# Interface substitutions in a minibinder against RsmG

The target was bacterial ribosomal RNA small subunit methyltransferase G (RsmG).

Target sequence: METENRRLLIEGAKAFQIDMNKRMMEAFDLYLRELLKWNQKINLTAIRSEKGIVLKHFLDSLSVFPHLPKISSLLDIGSGAGFPGIPLKMIQPSLEVTLIDSVRKKVDFQRHIIRTLGLKGIDAIHGRIQDKEILRSLEGRFDGTIARAFSDLKTLLTLSFPFLKKGGTLLAMRGEEIEPLSLTEQSRYLLQKSVQFNLPFSPIKRSLLLFKKF

Starting binder: QKEERVVIPITLDPPYKDNPEAAIKKAKKVEKNKIRFLKEIEDEQERENAEAQLEILREFIKKLEEAKDKGLSPGELKFNAEEVYERFLRRRRR

Backbone model:
């Protein structure tokens, strides 16, 4: 990782109350190198620059940390190249994380990163969140669910509902605009919190919505 | 970081867009459930967020009833949840 981009990660993380240590920086550097390497052969991300990955993937993922409720278990839905679930696990090792993605090659990469970084208490599952086998094995197991840009908000709330414990929290990572919700979603969730902000060193606006399951 | 807006625009599922009685009934059921859960909330910030959502829903029900009285379908209703929320915040500051 270039010196300037390493500095952006360290300083950007401070905005999210994260003090990056040497071990974390080495892990993020390795994650970055592996992501760039694998992305040459499979399409893990459209973002192909080191700086873009730091700003739009690493720091975007870490933006969740100061708003993460006190939870033991988190399901990352449509996790792609492991965002945000793997960065959050790297910062909070006590968090038990399950990643799920329908694309086998993305799950293969997630498993590779988990092994390469020596992460414990994190698992990657190939499957569709709608599948009956996934529902049967994971239903009601999570204190939290999280997704970045996964489908429209209504669909995310619907798909996440059976995996959350009662009183559990869905963390929805959205762009600037907030999609409307129907009375059905309003009957199932309480909007606990919303935060709007710019990504560090970027004009890109994000929203983070926290929904508590009734 | 800039702190929260609790505002999500309300829309109706297709079955309710053309049935004012069903839309009002569903909305009132949601209101009753939110009142029940409000009683269980201990955290002050969560309670304020729940109260704001309840206020927004109550205004929405009022607009649904007005639209029904005018012969308008629920799907034609225009509703400004953000305006209701800002009004709620101003009352809380006093």
């Amino acid at each position: 990782m270039e010196t300037e981009n390493r500095r952006l990660l360290i300083e950007g993380a401070k905005a999210f109350q994260i003090d990056m240590n040497k071990r974390m920086m080495e892990a993020f550097d390795l994650y970055l190198r592996e992501l760039l390497k694998w992305n040459q052969k499979i399409n893990l991300t459209a973002i192909r620059s080191e700086k873009g990955i730091v700003l739009k993937h690493f720091l975007d993922s870490l933006s969740v940390f100061p708003h993460l409720p006190k939870i033991s278990s988190l399901l990352d839905i449509g996790s792609g190249a492991g965002f945000p679930g793997i960065p959050l696990k790297m910062i909070q090792p006590s968090l038990e994380v399950t990643l799920i993605d329908s694309v086998r090659k993305k799950v293969d990469f997630q498993r590779h990163i988990i092994r390469t970084l020596g992460l414990k208490g994190i698992d990657a599952i190939h499957g569709r969140i709608q599948d009956k086998e996934i529902l049967r094995s994971l239903e009601g197991r999570f204190d939290g669910t999280i997704a970045r840009a996964f489908s429209d908000l209504k669909t995310l709330l619907t798909l996440s509902f059976p995996f959350l414990k009662k009183g559990g929290t869905l963390l929805a990572m959205r762009g600037e605009e907030i999609e409307p919700l129907s009375l059905t979603e309003q009957s199932r969730y309480l909007l606990q919190k919303s935060v709007q902000f710019n990504l560090p060193f970027s004009p890109i606006k994000r929203s983070l919505l926290l929904f508590k399951k009734f | 970081q800039k702190e929260e807006r609790v505002v999500i625009p309300i829309t109706l599922d297709p079955p309710y867009k053309d049935n004012p009685e069903a839309a009002i009934k569903k909305a009132k059921k949601v209101e009753k459930n939110k009142i029940r859960f409000l009683k269980e909330i201990e955290d002050e910030q969560e309670r304020e967020n729940a109260e704001a959502q309840l206020e927004i829903l109550r205004e929405f029900i009022k607009k649904l009833e007005e639209a029904k009285d005018k012969g308008l379908s629920p799907g034609e209703l225009k509703f400004n949840a953000e305006e209701v929320y800002e009004r709620f915040l101003r009352r809380r500051r006093r």

All structures and effects described here were computed, and none was measured experimentally.

## 1. N33F/F37A

In the binder's first helix, N33 had no stable target contact, while F37 lay against target F214. The mutant outperformed the starting design in silico and became the reference. F33 packed against target S187, R188, Y189 and F214, and A37 still reached F214. The new ring probably covered that surface better, although neither substitution was tested alone.

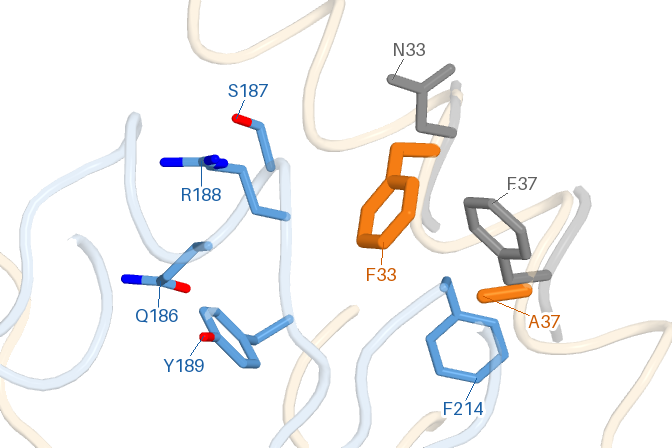
N33F/F37A near target Q186, S187, R188, Y189 and F214, with old side chains gray, new ones orange and target residues blue. Dashes in these pictures mark polar contacts in a single prediction; the description keeps to bonds found in a majority of the models.

## 2. T11L/E46H

T11, in the binder's N-terminal loop, contacted target P180, L181 and S182. E46, in the second helix, touched target Q192 and formed a salt bridge with K212. The pair was predicted to be strongly deleterious and gave no reliable pose. Removing the acid may have contributed, but T11L could also have been responsible.

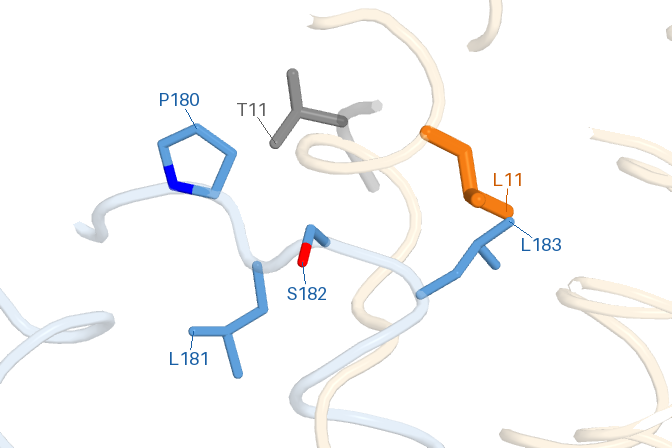
T11L overlaid on the reference pose, near target P180, L181, S182 and L183.

## 3. P9V/A27S/E40K/E46P

Binder P9 rested on target P180, A27 touched L183, E40 grazed F214, and E46 paired with K212. This mutant ranked lower. V9 added a backbone hydrogen bond to target E179 and K40 packed against F214, but S27 barely reached L183 and P46 lost the salt bridge. Those losses, or helix strain from proline, plausibly outweighed the gains.

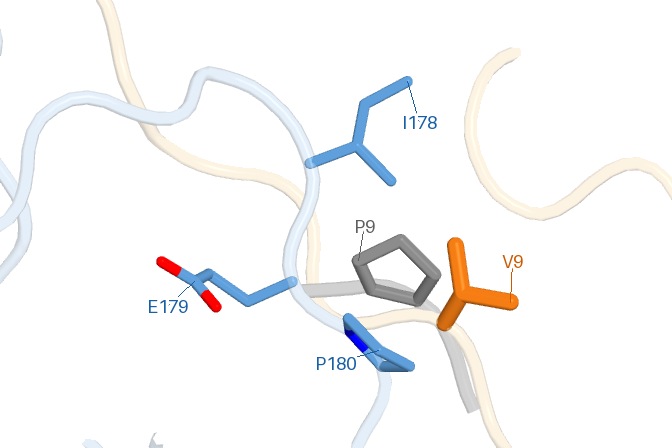
P9V beside target I178, E179 and P180.

## 4. V6Y/D13L

In the binder loop, V6 packed against target I178 and Q196, while D13 formed a salt bridge with K154 and hydrogen bonds with S182 and T184. The substitutions were predicted to impair binding severely, and no dependable pose emerged. Leucine could not replace those polar interactions, and tyrosine may have been too bulky.

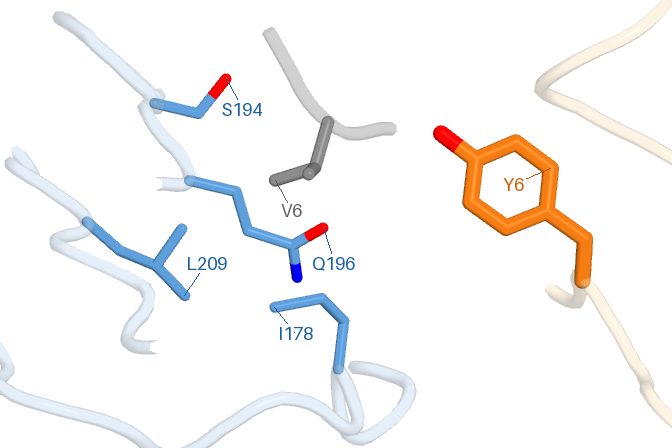
V6Y overlaid on the reference pose, near target I178, S194, Q196 and L209.

## 5. I8M/P9I/A27V/L57F

Binder I8 sat among target I178, L181, L191 and F211. P9 touched target P180, A27 touched L183, and L57 only brushed L183. The mutant underperformed in silico. I9 and V27 kept their partners and F57 reached target Q186, but M8 left the hydrophobic cluster for Q186. Losing that anchor was a likely cost.

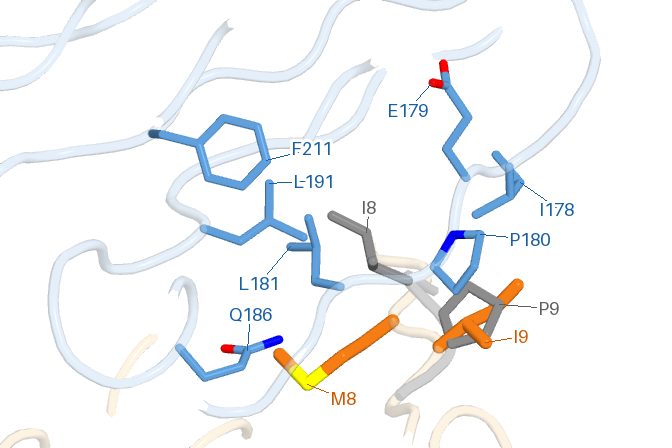
I8M/P9I with target I178, E179, P180, L181, Q186, L191 and F211.

## 6. T11K/V30A

Binder T11 lay along target P180 to S182, and V30 in the first helix contacted L183, Q186 and S187. The combination was predicted to be beneficial and became the reference. K11 retained the backbone hydrogen bond to target L181, A30 still touched Q186 and S187, and binder V6 gained a backbone bond to S194. The smaller alanine perhaps let the helix settle more comfortably.

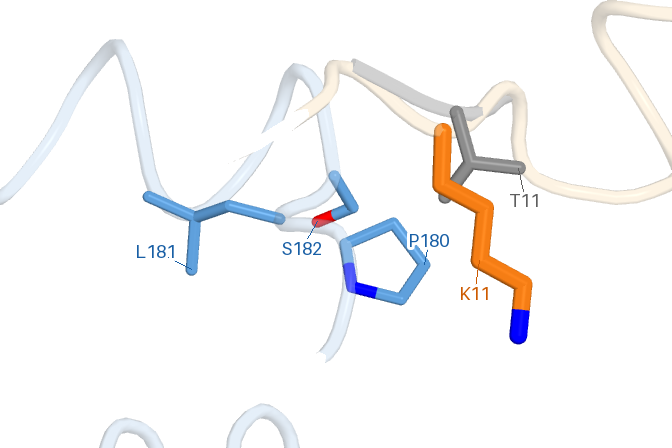
T11K beside target P180, L181 and S182.

## 7. Q1M/I56V

The binder's terminal Q1 touched target F16 and F197, whereas I56 in the second helix had no steady target partner. The mutant ranked below the reference. M1 kept both aromatic contacts and V56 stayed off the interface, but binder I8 lost target I178 and L209. The local contacts did not explain that shift.

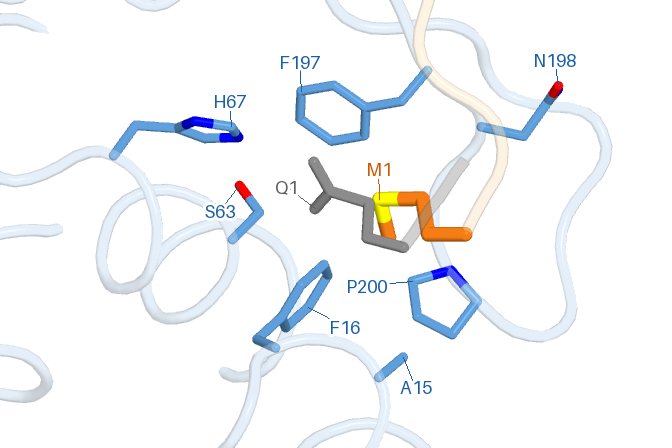
Q1M among target A15, F16, S63, H67, F197, N198 and P200.

## 8. Q1M/I8L

Binder Q1 lay against target F16 and F197, and I8 contacted I178, P180, L181, L191, L209 and F211. The pair was predicted to be neutral, so the reference stayed. M1 had no stable contact, while L8 retained target L181 and L191. Backbone pairing with target S194 moved from binder V6 to R5, suggesting a compensating rearrangement of the loop.

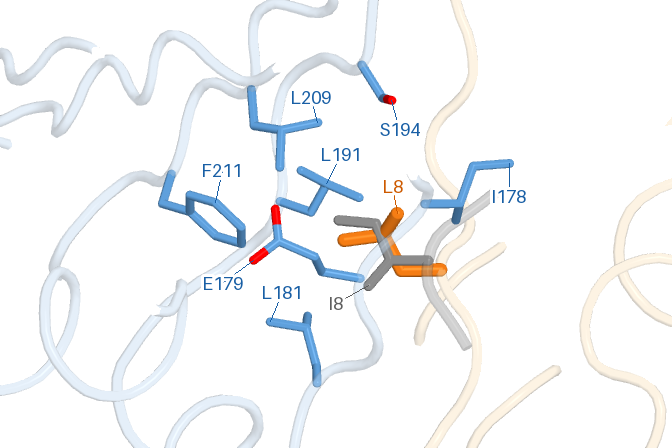
I8L among target I178, E179, L181, L191, S194, L209 and F211.

## 9. A37S/E46D

Binder A37 touched target F214, and E46 contacted Q192 and K212. The mutant ranked far lower, with no trustworthy pose. Aspartate preserved the charge but may have been too short, while serine put a hydroxyl at a nonpolar contact. Both also favor helices less than the residues they replaced.

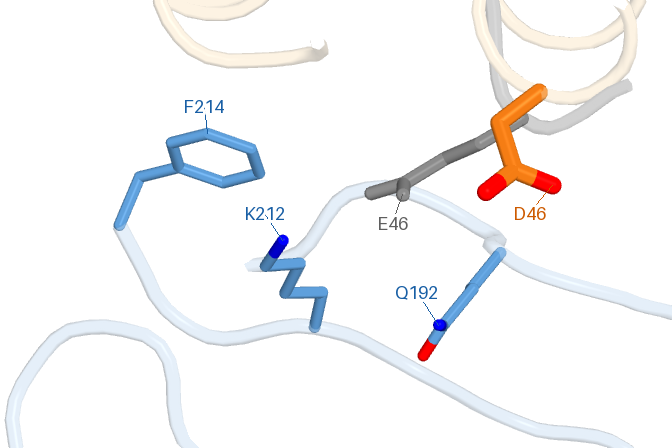
E46D overlaid on the reference pose, near target Q192, K212 and F214.

## 10. K2H/V6S

Binder K2 grazed target Q196 and F197, while V6 packed against I178 and the S194 to Q196 strand. The mutant ranked about level with the reference and was not kept. S6 made only marginal contact, but H2 reached target H67 and V195, and binder E4 formed a salt bridge with K193. These gains may have offset the lost valine packing.

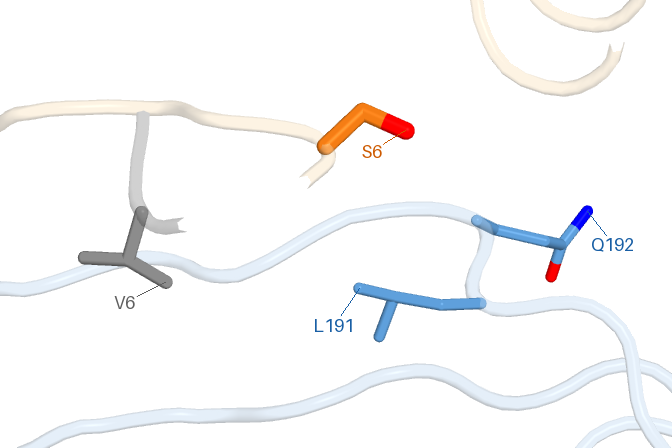
V6S near target L191 and Q192, with the reference binder overlaid on the new pose.

## 11. R5P/D13E/K26M/K34Y

In the binder loop, R5 brushed target S194 and D13 paired with K154. In the first helix, K26 touched target L183 and T184, and K34 contacted Q186 and L190. The set was predicted to improve binding and became the reference.

E13 kept the salt bridge, M26 lay against target L183, and P5 remained peripheral. Y34 packed against target Q186 and L190 and hydrogen-bonded to the L191 backbone. Tyrosine's ring and hydroxyl seemed suited to this mixed surface, but its contribution was not isolated.

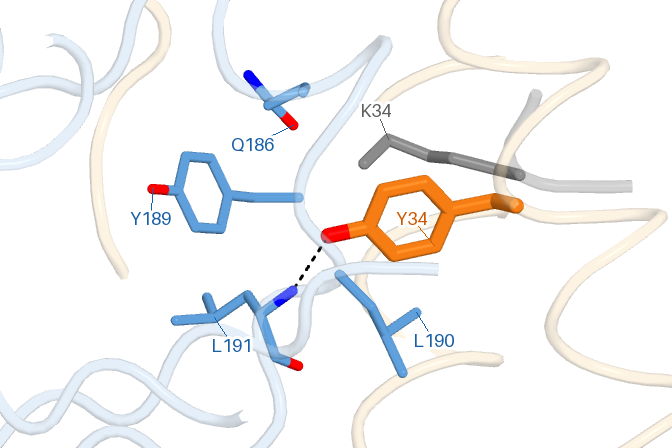
K34Y beside target Q186, Y189, L190 and L191.

## 12. E4D/P9A

Binder E4 made a backbone hydrogen bond to target Q196, while P9 rested on P180 and paired with the L181 backbone. The mutant underperformed by a wide margin in silico. A9 preserved its contacts, but D4 disengaged, binder Q1 lost target A15 and F16, and binder I8 lost I178. Without proline's rigidity, or with the shorter acid, the loop may have been less well positioned.

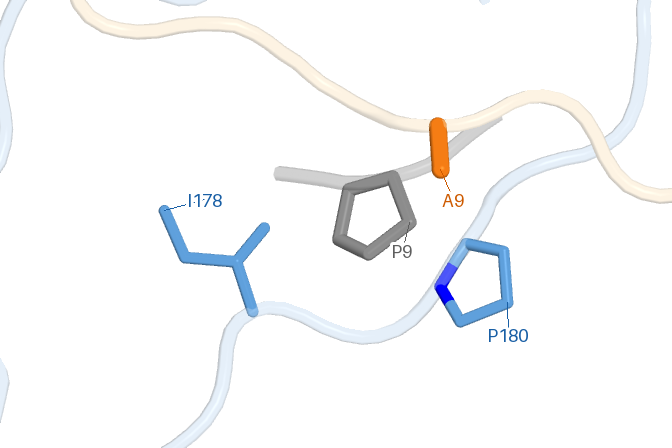
P9A beside target I178 and P180.

## 13. Q1M/I8L

The substitutions of mutant 8 were applied to the current reference. Here binder Q1 contacted target A15, F16, F197 and N198, and I8 occupied the patch around L181 and L191. The mutant ranked higher and became the reference.

M1 packed against target F16 and F197, L8 against L181, L191 and L209, and binder E46 gained a hydrogen bond to Q192. The different outcome probably reflected the background inherited from mutant 11, where P5 might have restrained the loop.

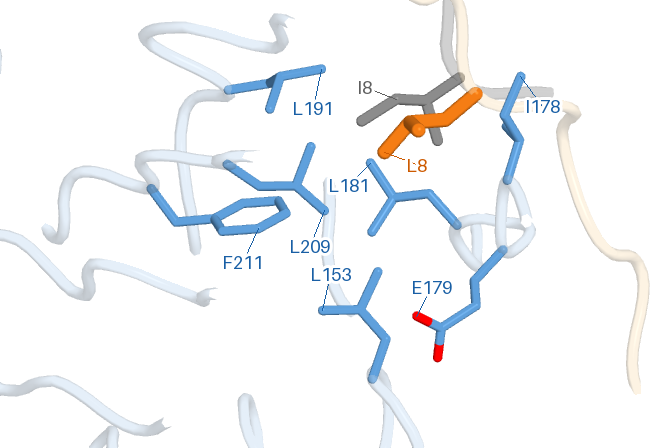
I8L among target L153, I178, E179, L181, L191, L209 and F211.

## 14. I10K/M26L/Y34W/E46R

Binder I10 and M26 both touched target L183, Y34 hydrogen-bonded to the L191 backbone, and E46 bonded to Q192. The predicted effect was strongly deleterious, and the pose was unresolved. Possible causes included a charge beside target L183, loss of the tyrosine hydroxyl, and charge reversal near target K212.

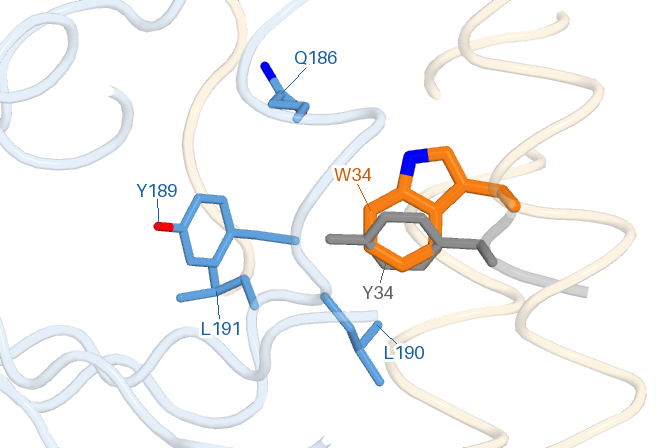
Y34W overlaid on the reference pose, near target Q186, Y189, L190 and L191.

## 15. E4N/A37V/E40Y/L57H

Binder E4 paired with the target Q196 backbone, A37 touched L190 and F214, E40 touched F214, and L57 skimmed L183 and Q186. The mutant was predicted to impair binding. N4 paired with target S194 instead, apparently shifting the loop's register. H57 reached target Q186, but V37 lost L190 and Y40 made no lasting contact, so the added bulk seemed to offer little.

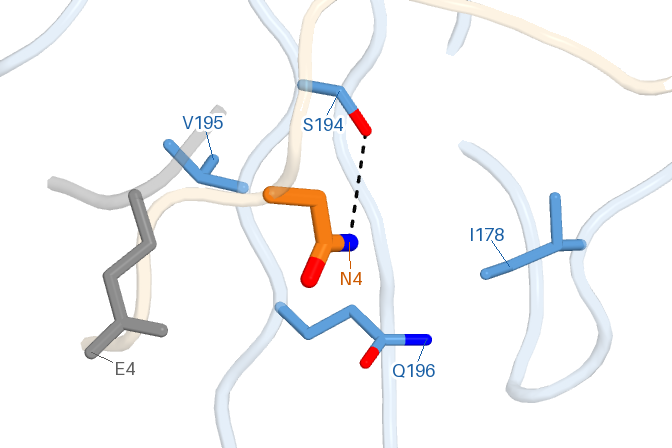
E4N near target I178, S194, V195 and Q196, with the reference binder overlaid on the new pose.

## 16. A30L/L57M

Binder A30 packed against target Q186 and S187, and L57 lay at the edge of the interface. The mutant ranked much lower. L30 added target L183, which M57 only grazed, but binder I10 and A27 lost that residue and E13 lost packing against K154. Leucine may have wedged its neighbors away, consistent with the gain that accompanied V30A.

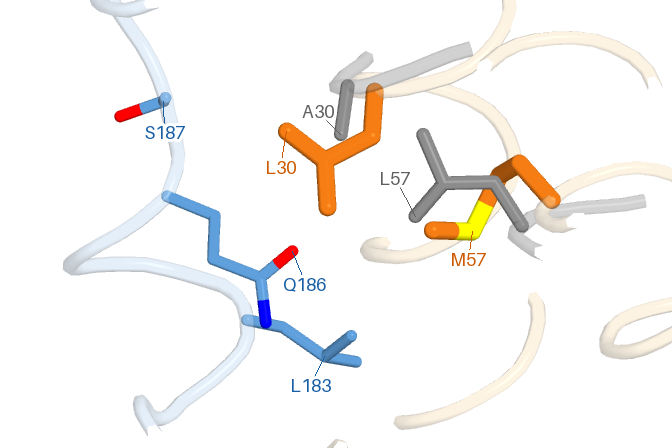
A30L/L57M beside target L183, Q186 and S187.

## What the predictions favor

Mutant 13 was the best overall and ranked far above the start, with a confidently predicted interface. It carried Q1M/R5P/I8L/T11K/D13E/K26M/V30A/N33F/K34Y/F37A.

Final binder: MKEEPVVLPIKLEPPYKDNPEAAIKMAKKAEKFYIRALKEIEDEQERENAEAQLEILREFIKKLEEAKDKGLSPGELKFNAEEVYERFLRRRRR

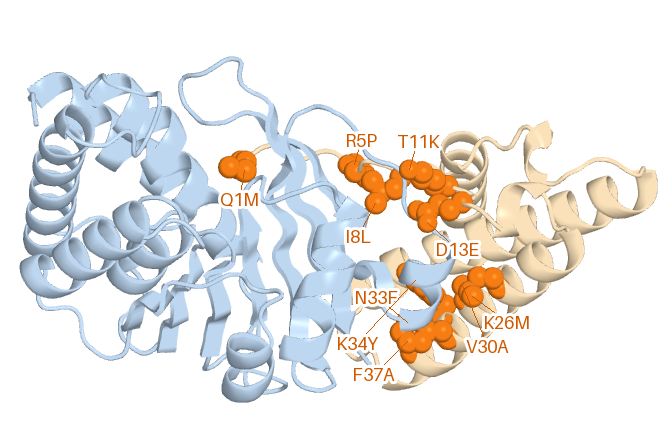
The final complex, with the target pale blue, the binder pale orange and substituted side chains as orange spheres.

The predictions favored an extended binder loop whose backbone paired with target Q196, S194 and L181 through positions 4, 6, 9 and 11. The preferred loop had a branched hydrophobic residue at 8 against target L181 and L191, proline at 9, and an acid at 13 facing K154. Nonpolar binder residues at 10, 12, 26, 27 and 60 covered target L183.

Along the binder's first helix, the models preferred alanine at 30 and 37, with phenylalanine at 33 and tyrosine at 34 covering target Q186 to L191 and F214. In the second helix, they favored glutamate at 46, beside target Q192.

Mutants that enlarged A30, removed the acid at 13, or replaced P9, E46 or L57 all ranked lower, so the predictions argued against those changes. Every mutant combined several substitutions, however, and each single-position preference remained an inference.